The target, an N-acetyltransferase domain-containing protein from Thermoplasmatales: MSVVVKKLVEEDAEIVQEIATASWNFTYKGIYDYEYIEHWLTDHYSLEGIKKDLRKSLSEDGLLFLGAFTDSLCVGFMECKFSHGEADLLRLYVRPEKVGQGYGKALLQHAENLFVKHSIKKCILEVNLKNSRAIIFYKNFGFRITEIRDDDYLMVKDYQTF

The starting binder, a nanobody: EVQLVESGGGVVQPGGSLRLSCVASRITISNDIMAWYRQTPGNQRDWLATIQIDGLEVYADSVKGRFTVSRDNAKNTVYLQMNSLRPEDTALYYCRDFQRSYWGQGTLVTVSS

Predicted complex (target, then binder):
Amino acid sequence: MSVVVKKLVEEDAEIVQEIATASWNFTYKGIYDYEYIEHWLTDHYSLEGIKKDLRKSLSEDGLLFLGAFTDSLCVGFMECKFSHGEADLLRLYVRPEKVGQGYGKALLQHAENLFVKHSIKKCILEVNLKNSRAIIFYKNFGFRITEIRDDDYLMVKDYQTF
Amino acid sequence: EVQLVESGGGVVQPGGSLRLSCVASRITISNDIMAWYRQTPGNQRDWLATIQIDGLEVYADSVKGRFTVSRDNAKNTVYLQMNSLRPEDTALYYCRDFQRSYWGQGTLVTVSS
């Protein structure tokens, strides 16, 4: 088994959209209603929107857009934003049939190596209270829950405790 | 029609303990995410602890190690065991049902010597 984590390029936009669509429908079934999921995907995972974000990430505009590849196939992606010594983990999704096989870990480990190199001292994310798999995943990765915002936990990991 | 009723508040000295109860009516809480909050006058409600459907307990840093959330499905009740109480724990305490976005009326806890 070989996993390669690397920056995605504009040509990866369709596979990102495919993974996001499959992952959202799998993850949030029973958490959000169908219409909410469809509107969210339309609003935030349009092909042109993804292409724009991919172009922005390649211009070193404080946006990191990573893909996990096995046998040259993209199986997951991650997006995070850097600002003032902090990182916001905006998105982390793996194809439903590939969940639980270490791809999310590989993506996040790769991103954390870059956080250290860029003097990022804190990473922040939001995760729905009903998304038990993700909560457990982030806790195992060293994130701690610090507050609730609406129906999401705010989770934080600090990198200046060494 | 749905009601969450908190009880168990009162006056206690620093270092003391109290156990709060939140009894639900018209709903069964066994499949709900339940949480405790507190509020001081003029401030927003602060989250303290959550008990997940699968039993996972989550705590705010300010109460971790001192407070324990638990659930008794047979009594349709959620508890907050509060130990090593401090004056800054003085507040009105609420429980919340995230599945249906209901709040209780609150129970007052006063920590003073």

Numbering runs sequentially along each chain rather than by an antibody scheme. The binder has 113 residues, so every higher number below belongs to the target. Nothing here was measured; all structures and outcomes are computed predictions.

The target site comprised a helical stretch (S132, I135, I136, K139), strand residues (R144, I145, I148, Y153) and loops (L129, K130, D150, D151). In the starting binder, I33 of CDR1 rested against L129 and K130. In CDR2, Q52 hydrogen-bonded to Y153 and the L129 backbone, while V58 lay against I145 and Y153. In CDR3, R96 formed a salt bridge with D151, and F98 covered L129 and I148. From the framework, W47 met E147 and I148, and D61 paired with R144.

## Design 1: E57P, F98Y

Predicted affinity for the E57P, F98Y variant went down. E57 had made no steady contact, whereas F98 had lain against two hydrophobic side chains. Proline may have strained CDR2, or tyrosine's hydroxyl may have been awkward to bury, but the variant could not be placed reliably on the target. The starting nanobody remained the working design, the base for further replacements.

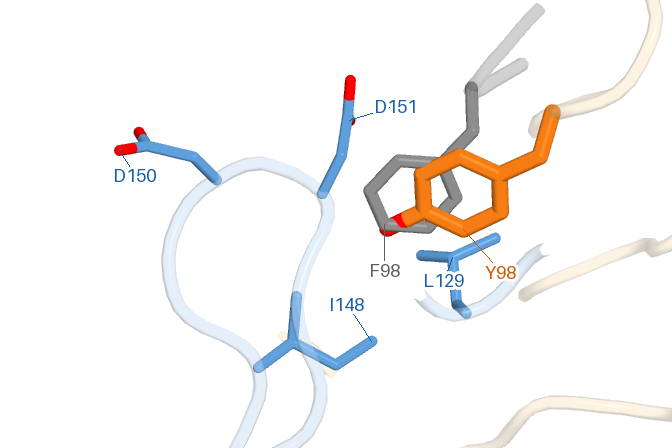
F98Y beside target L129, I148, D150 and D151, with the old side chain gray, the new one orange and target residues blue. The close-ups each come from a single predicted structure, whose polar contacts are dashed; a bond that most other predictions lack is treated as absent in the text.

## Design 2: I33F, D54W, L56Y, F98I

With I33F, D54W, L56Y and F98I, the binder was predicted to grip the target worse. I33 had touched L129 and K130, and L56 had grazed the helix, so aromatic rings might have crowded both places, while F98I removed a ring from L129 and I148. No dependable binding pose emerged, and the replacements were dropped.

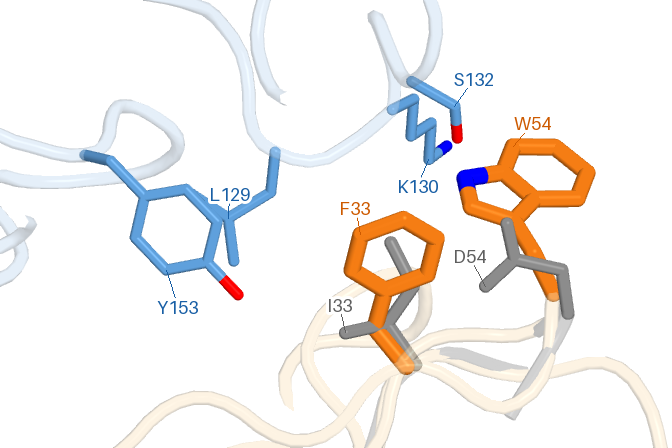
I33F and D54W, overlaid on the earlier design's pose, near target L129, K130, S132 and Y153.

## Design 3: Y59H, Q99F

Let's talk about Y59H and Q99F. Together they hurt predicted binding and were not kept. Y59 had only brushed I145, and Q99 had only brushed K130. With the variant's placement uncertain, these faint contacts did not explain the loss.

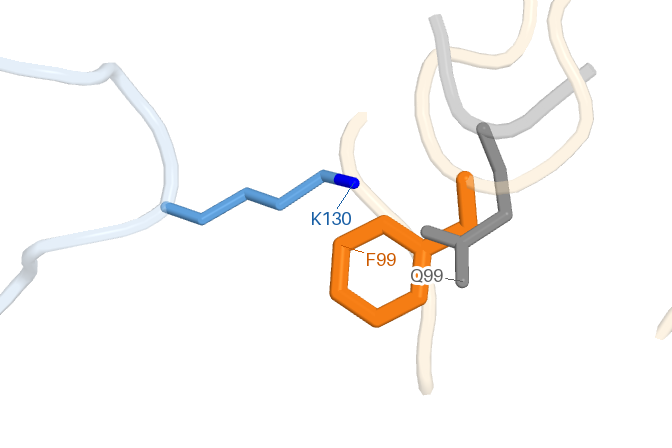
Q99F beside target K130.

## Design 4: D32H, V58L

Predicted affinity for the D32H, V58L variant fell. D32, in CDR1, had lacked a steady partner, and V58 had sat against I145 and Y153. Without a trustworthy pose, neither replacement could be singled out, and the working design stood.

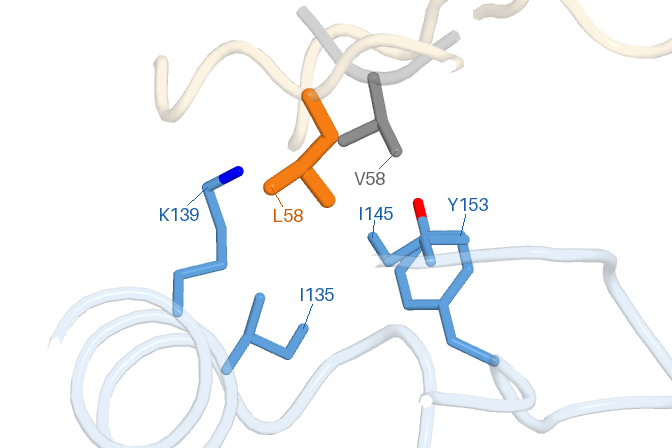
V58L beside target I135, K139, I145 and Y153.

## Design 5: Q52H, V58L, R100T, S101K

With Q52H, V58L, R100T and S101K, the binder was predicted to grip far better, and it became the working design. H52 kept both of glutamine's hydrogen bonds and added packing against L129. Leucine, a carbon longer than valine, still met I145 and Y153 but also reached I135 and K139 on the helix. In CDR3, position 100 remained without a steady partner, while K101 took over the D151 salt bridge from R96.

Nearby, T50 gained a hydrogen bond to Y153, D54 gained one to S132, and W47 traded E147 for Y153. Since V58L had also appeared in design 4, any benefit from it probably depended on the accompanying residues.

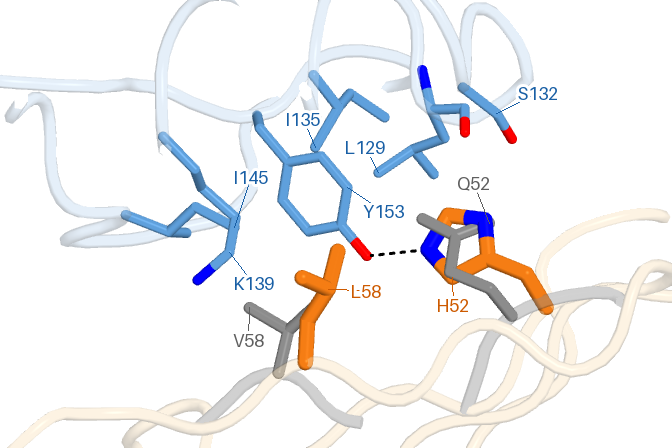
Q52H and V58L among target L129, S132, I135, K139, I145 and Y153.

## Design 6: T50V, D54F, L58I

Consider T50V, D54F and L58I, all in CDR2. They hurt modelled binding and were discarded. Valine resembles threonine but has no hydroxyl, so V50 touched Y153 without hydrogen-bonding to it. F54 likewise lost the bond to S132, and I58, which branches closer to the backbone than leucine, no longer reached I135. Any of these losses could have mattered.

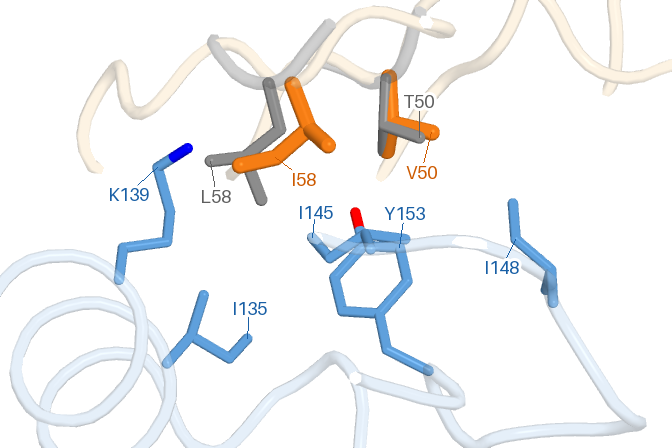
L58I and T50V near target I135, K139, I145, I148 and Y153.

## Design 7: F98Q, Q99N

Predicted affinity for the F98Q, Q99N variant went up, making it the working design. Q98 kept L129 but gave up I148, and N99 now grazed K130. Those changes hardly explained a gain. It may have come from elsewhere, as L56 settled against I136 and D61 formed a salt bridge with R144.

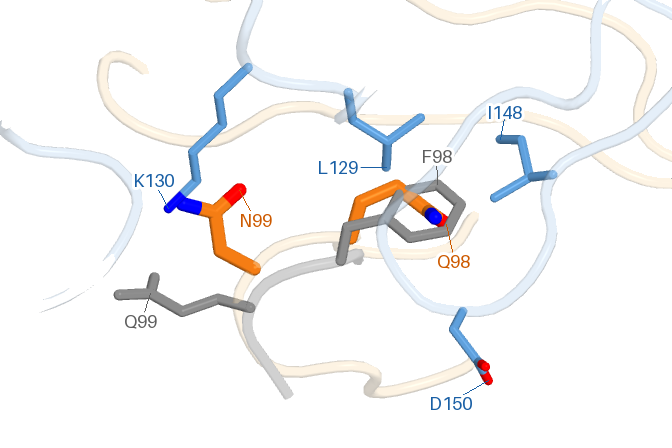
F98Q and Q99N near target L129, K130, I148 and D150.

## Design 8: T50S, K101R

With T50S and K101R, the computed grip was worse, and neither was kept. S50 retained the hydrogen bond to Y153 but lost its packing there, while R101 preserved the salt bridge to D151. Read with design 6, this suggested that both threonine's methyl and its hydroxyl were useful, though neither was tested alone.

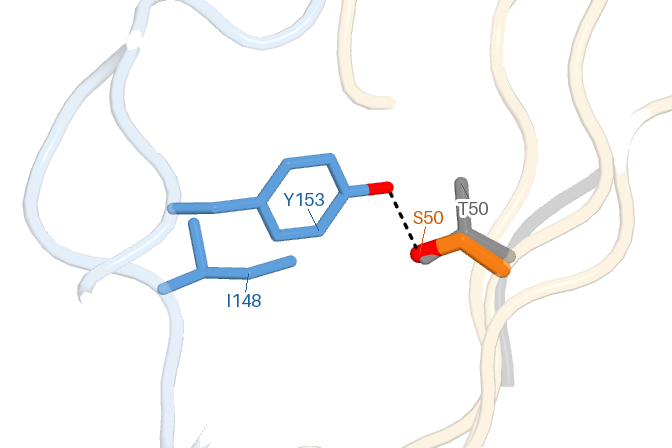
T50S beside target I148 and Y153.

## Design 9: L58V, Q98F, T100S

Let's turn to L58V, Q98F and T100S. They hurt predicted binding badly and were dropped. V58 fell short of I135 and K139, and L56 lost I136. F98 recovered I148, N99 gained a hydrogen bond to K130, and position 100 still had no steady contact. The looser hold on the helix seemed the likeliest cost.

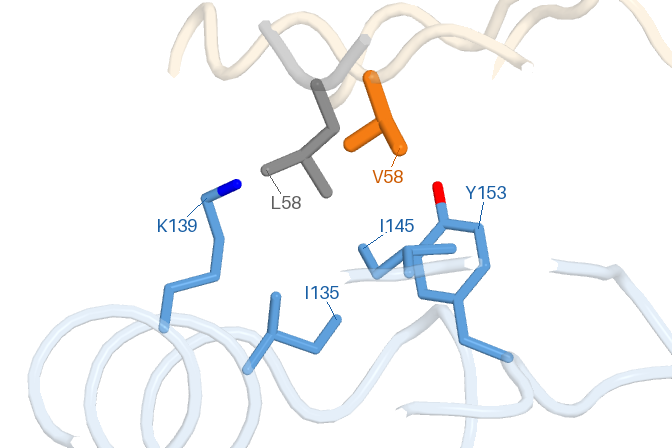
L58V beside target I135, K139, I145 and Y153.

## Design 10: I29V, D32N, E57L, N99D

Predicted affinity for the I29V, D32N, E57L, N99D variant stayed about the same, so the working design was unchanged. Positions 29, 32 and 57 made no steady contact before or after. D99 turned a glancing touch on K130 into a salt bridge, but the cost of taking both charges out of water may have offset their attraction.

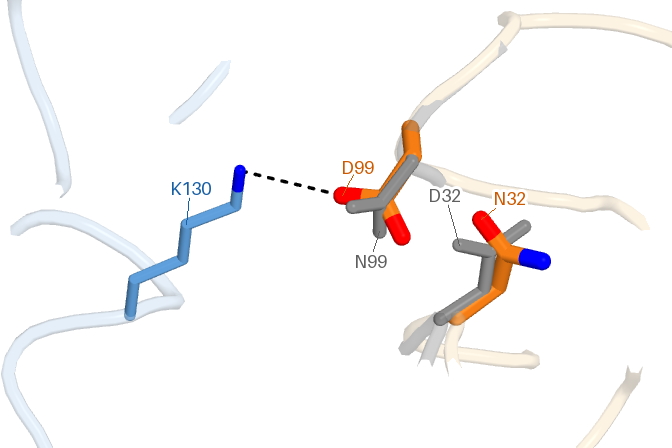
N99D and D32N near target K130.

## Design 11: T28D, I53P, Q98M

With T28D, I53P and Q98M, the binder was expected to grip better, and it became the working design. M98 touched both L129 and I148, where glutamine had reached only L129. Phenylalanine had touched both too, so any advantage of methionine may have lain in its flexible fit.

Positions 28 and 53 made no steady contact in either form, though proline could have stiffened CDR2. H52 lost its bond to the L129 backbone and W47 left Y153, but binder K64 also ceased to sit near the like-charged K139.

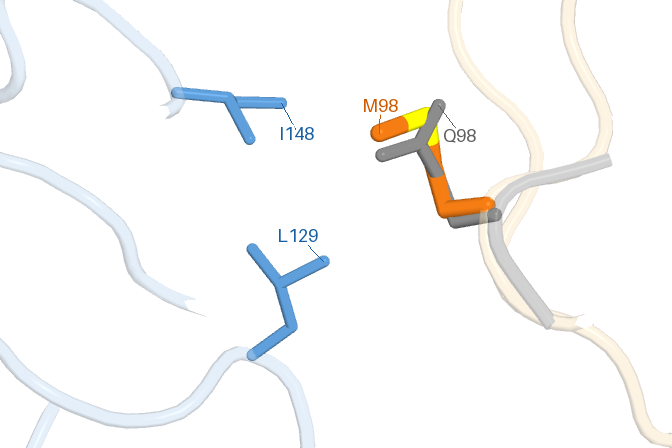
Q98M beside target L129 and I148.

## Design 12: D28I, H52Q, N99Q, K101N

Let's talk about D28I, H52Q, N99Q and K101N. They greatly weakened predicted binding and were discarded. Q52 bonded to the L129 backbone but lost histidine's hydrogen bond and packing with Y153, and neutral N101 gave up the D151 salt bridge. Contacts at 28 and 99 were unchanged, which pointed toward 52, 101 or both.

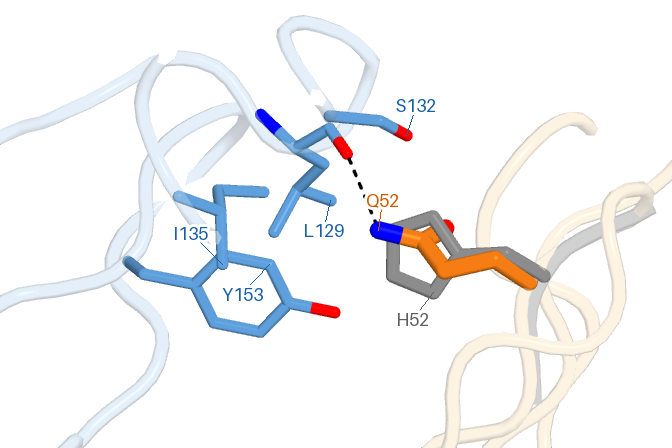
H52Q near target L129, S132, I135 and Y153.

## Design 13: H52F, L56F, L58Y, N99H

Predicted affinity for the H52F, L56F, L58Y, N99H variant dropped sharply, and the working design stood. Phenylalanine could not supply H52's hydrogen bond to Y153, and rings at 56 and 58 may have been too bulky where leucines had met the helix. N99 had only skimmed K130. No reliable pose was available to check these ideas.

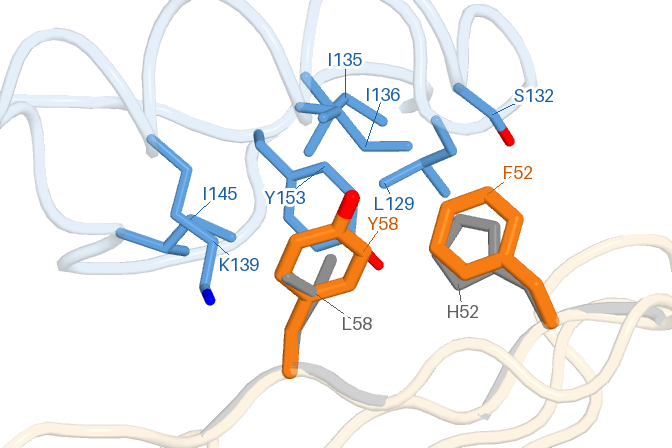
L58Y and H52F, overlaid on the earlier design's pose, near target L129, I135, K139, I145 and Y153.

## Design 14: I33E, M98I, N99Q

With I33E, M98I and N99Q, the modelled grip was worse, and none was kept. E33 still touched L129 but exchanged packing against K130 for a salt bridge. Positions 98 and 99 kept their partners, while L56 lost I136. That loss, a charge beside hydrophobic L129, or isoleucine's stiffer shape at 98 could have been responsible.

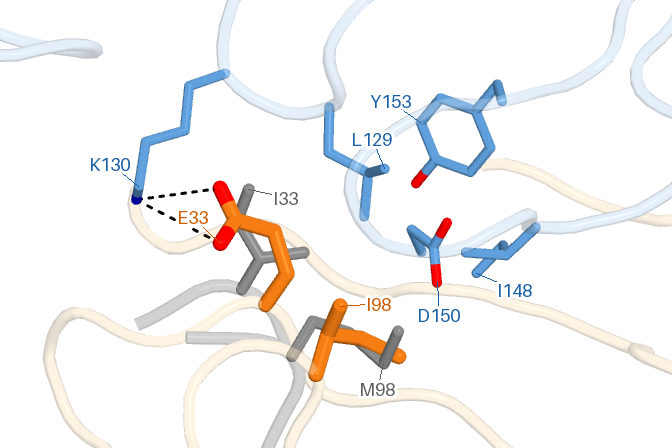
I33E and M98I near target L129, K130, I148, D150 and Y153.

## Design 15: D54Y, L56I, L58K, K101D

Consider D54Y, L56I, L58K and K101D. They hurt predicted binding severely and were dropped. The variant had no convincing pose, but the old contacts suggested reasons. K58 would bring positive charge beside K139 and a hydrophobic patch, and D101 would face the like-charged D151. The other replacements altered the partners of S132 and I136.

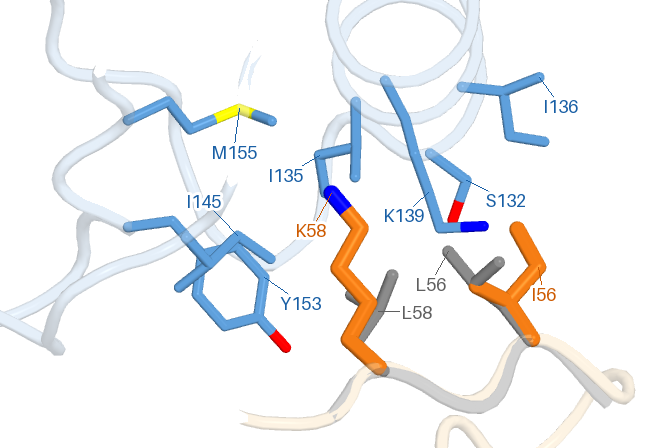
L58K and L56I, overlaid on the earlier design's pose, near target I135, I136, K139, I145 and Y153.

## What the predictions favor

Design 11 was the best overall, with far better predicted binding than the start. It carried T28D, Q52H, I53P, V58L, F98M, Q99N, R100T and S101K, and its interface was modelled with confidence.

Its sequence: EVQLVESGGGVVQPGGSLRLSCVASRIDISNDIMAWYRQTPGNQRDWLATIHPDGLELYADSVKGRFTVSRDNAKNTVYLQMNSLRPEDTALYYCRDMNTKYWGQGTLVTVSS

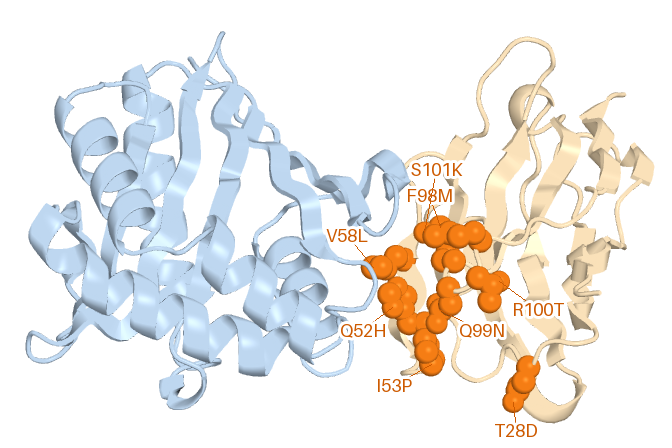
The whole final complex, with the target pale blue, the binder pale orange and side chains that differ from the start as orange spheres.

Because replacements always came in groups, preferences at single positions are inferences. The predictions favor a CDR2 that spans the target's helix and strands. Leucine at 58 reaches I135, K139, I145 and Y153, and leucine at 56 meets I136. Threonine at 50 and histidine at 52 each offer Y153 both packing and a hydrogen bond, while aspartate at 54 bonds to S132.

Around that core, they favor hydrophobic I33, W47 and M98 over the patch formed by L129, I145 and I148, with a positive residue at 101 for D151 and a negative one at 61 for R144. New salt bridges to K130 brought no predicted gain. The predictions argue against valine, isoleucine or lysine at 58, aromatic rings at 54, 56 or 58, losing the hydrogen bonds to Y153, and neutralizing or reversing the charge at 101.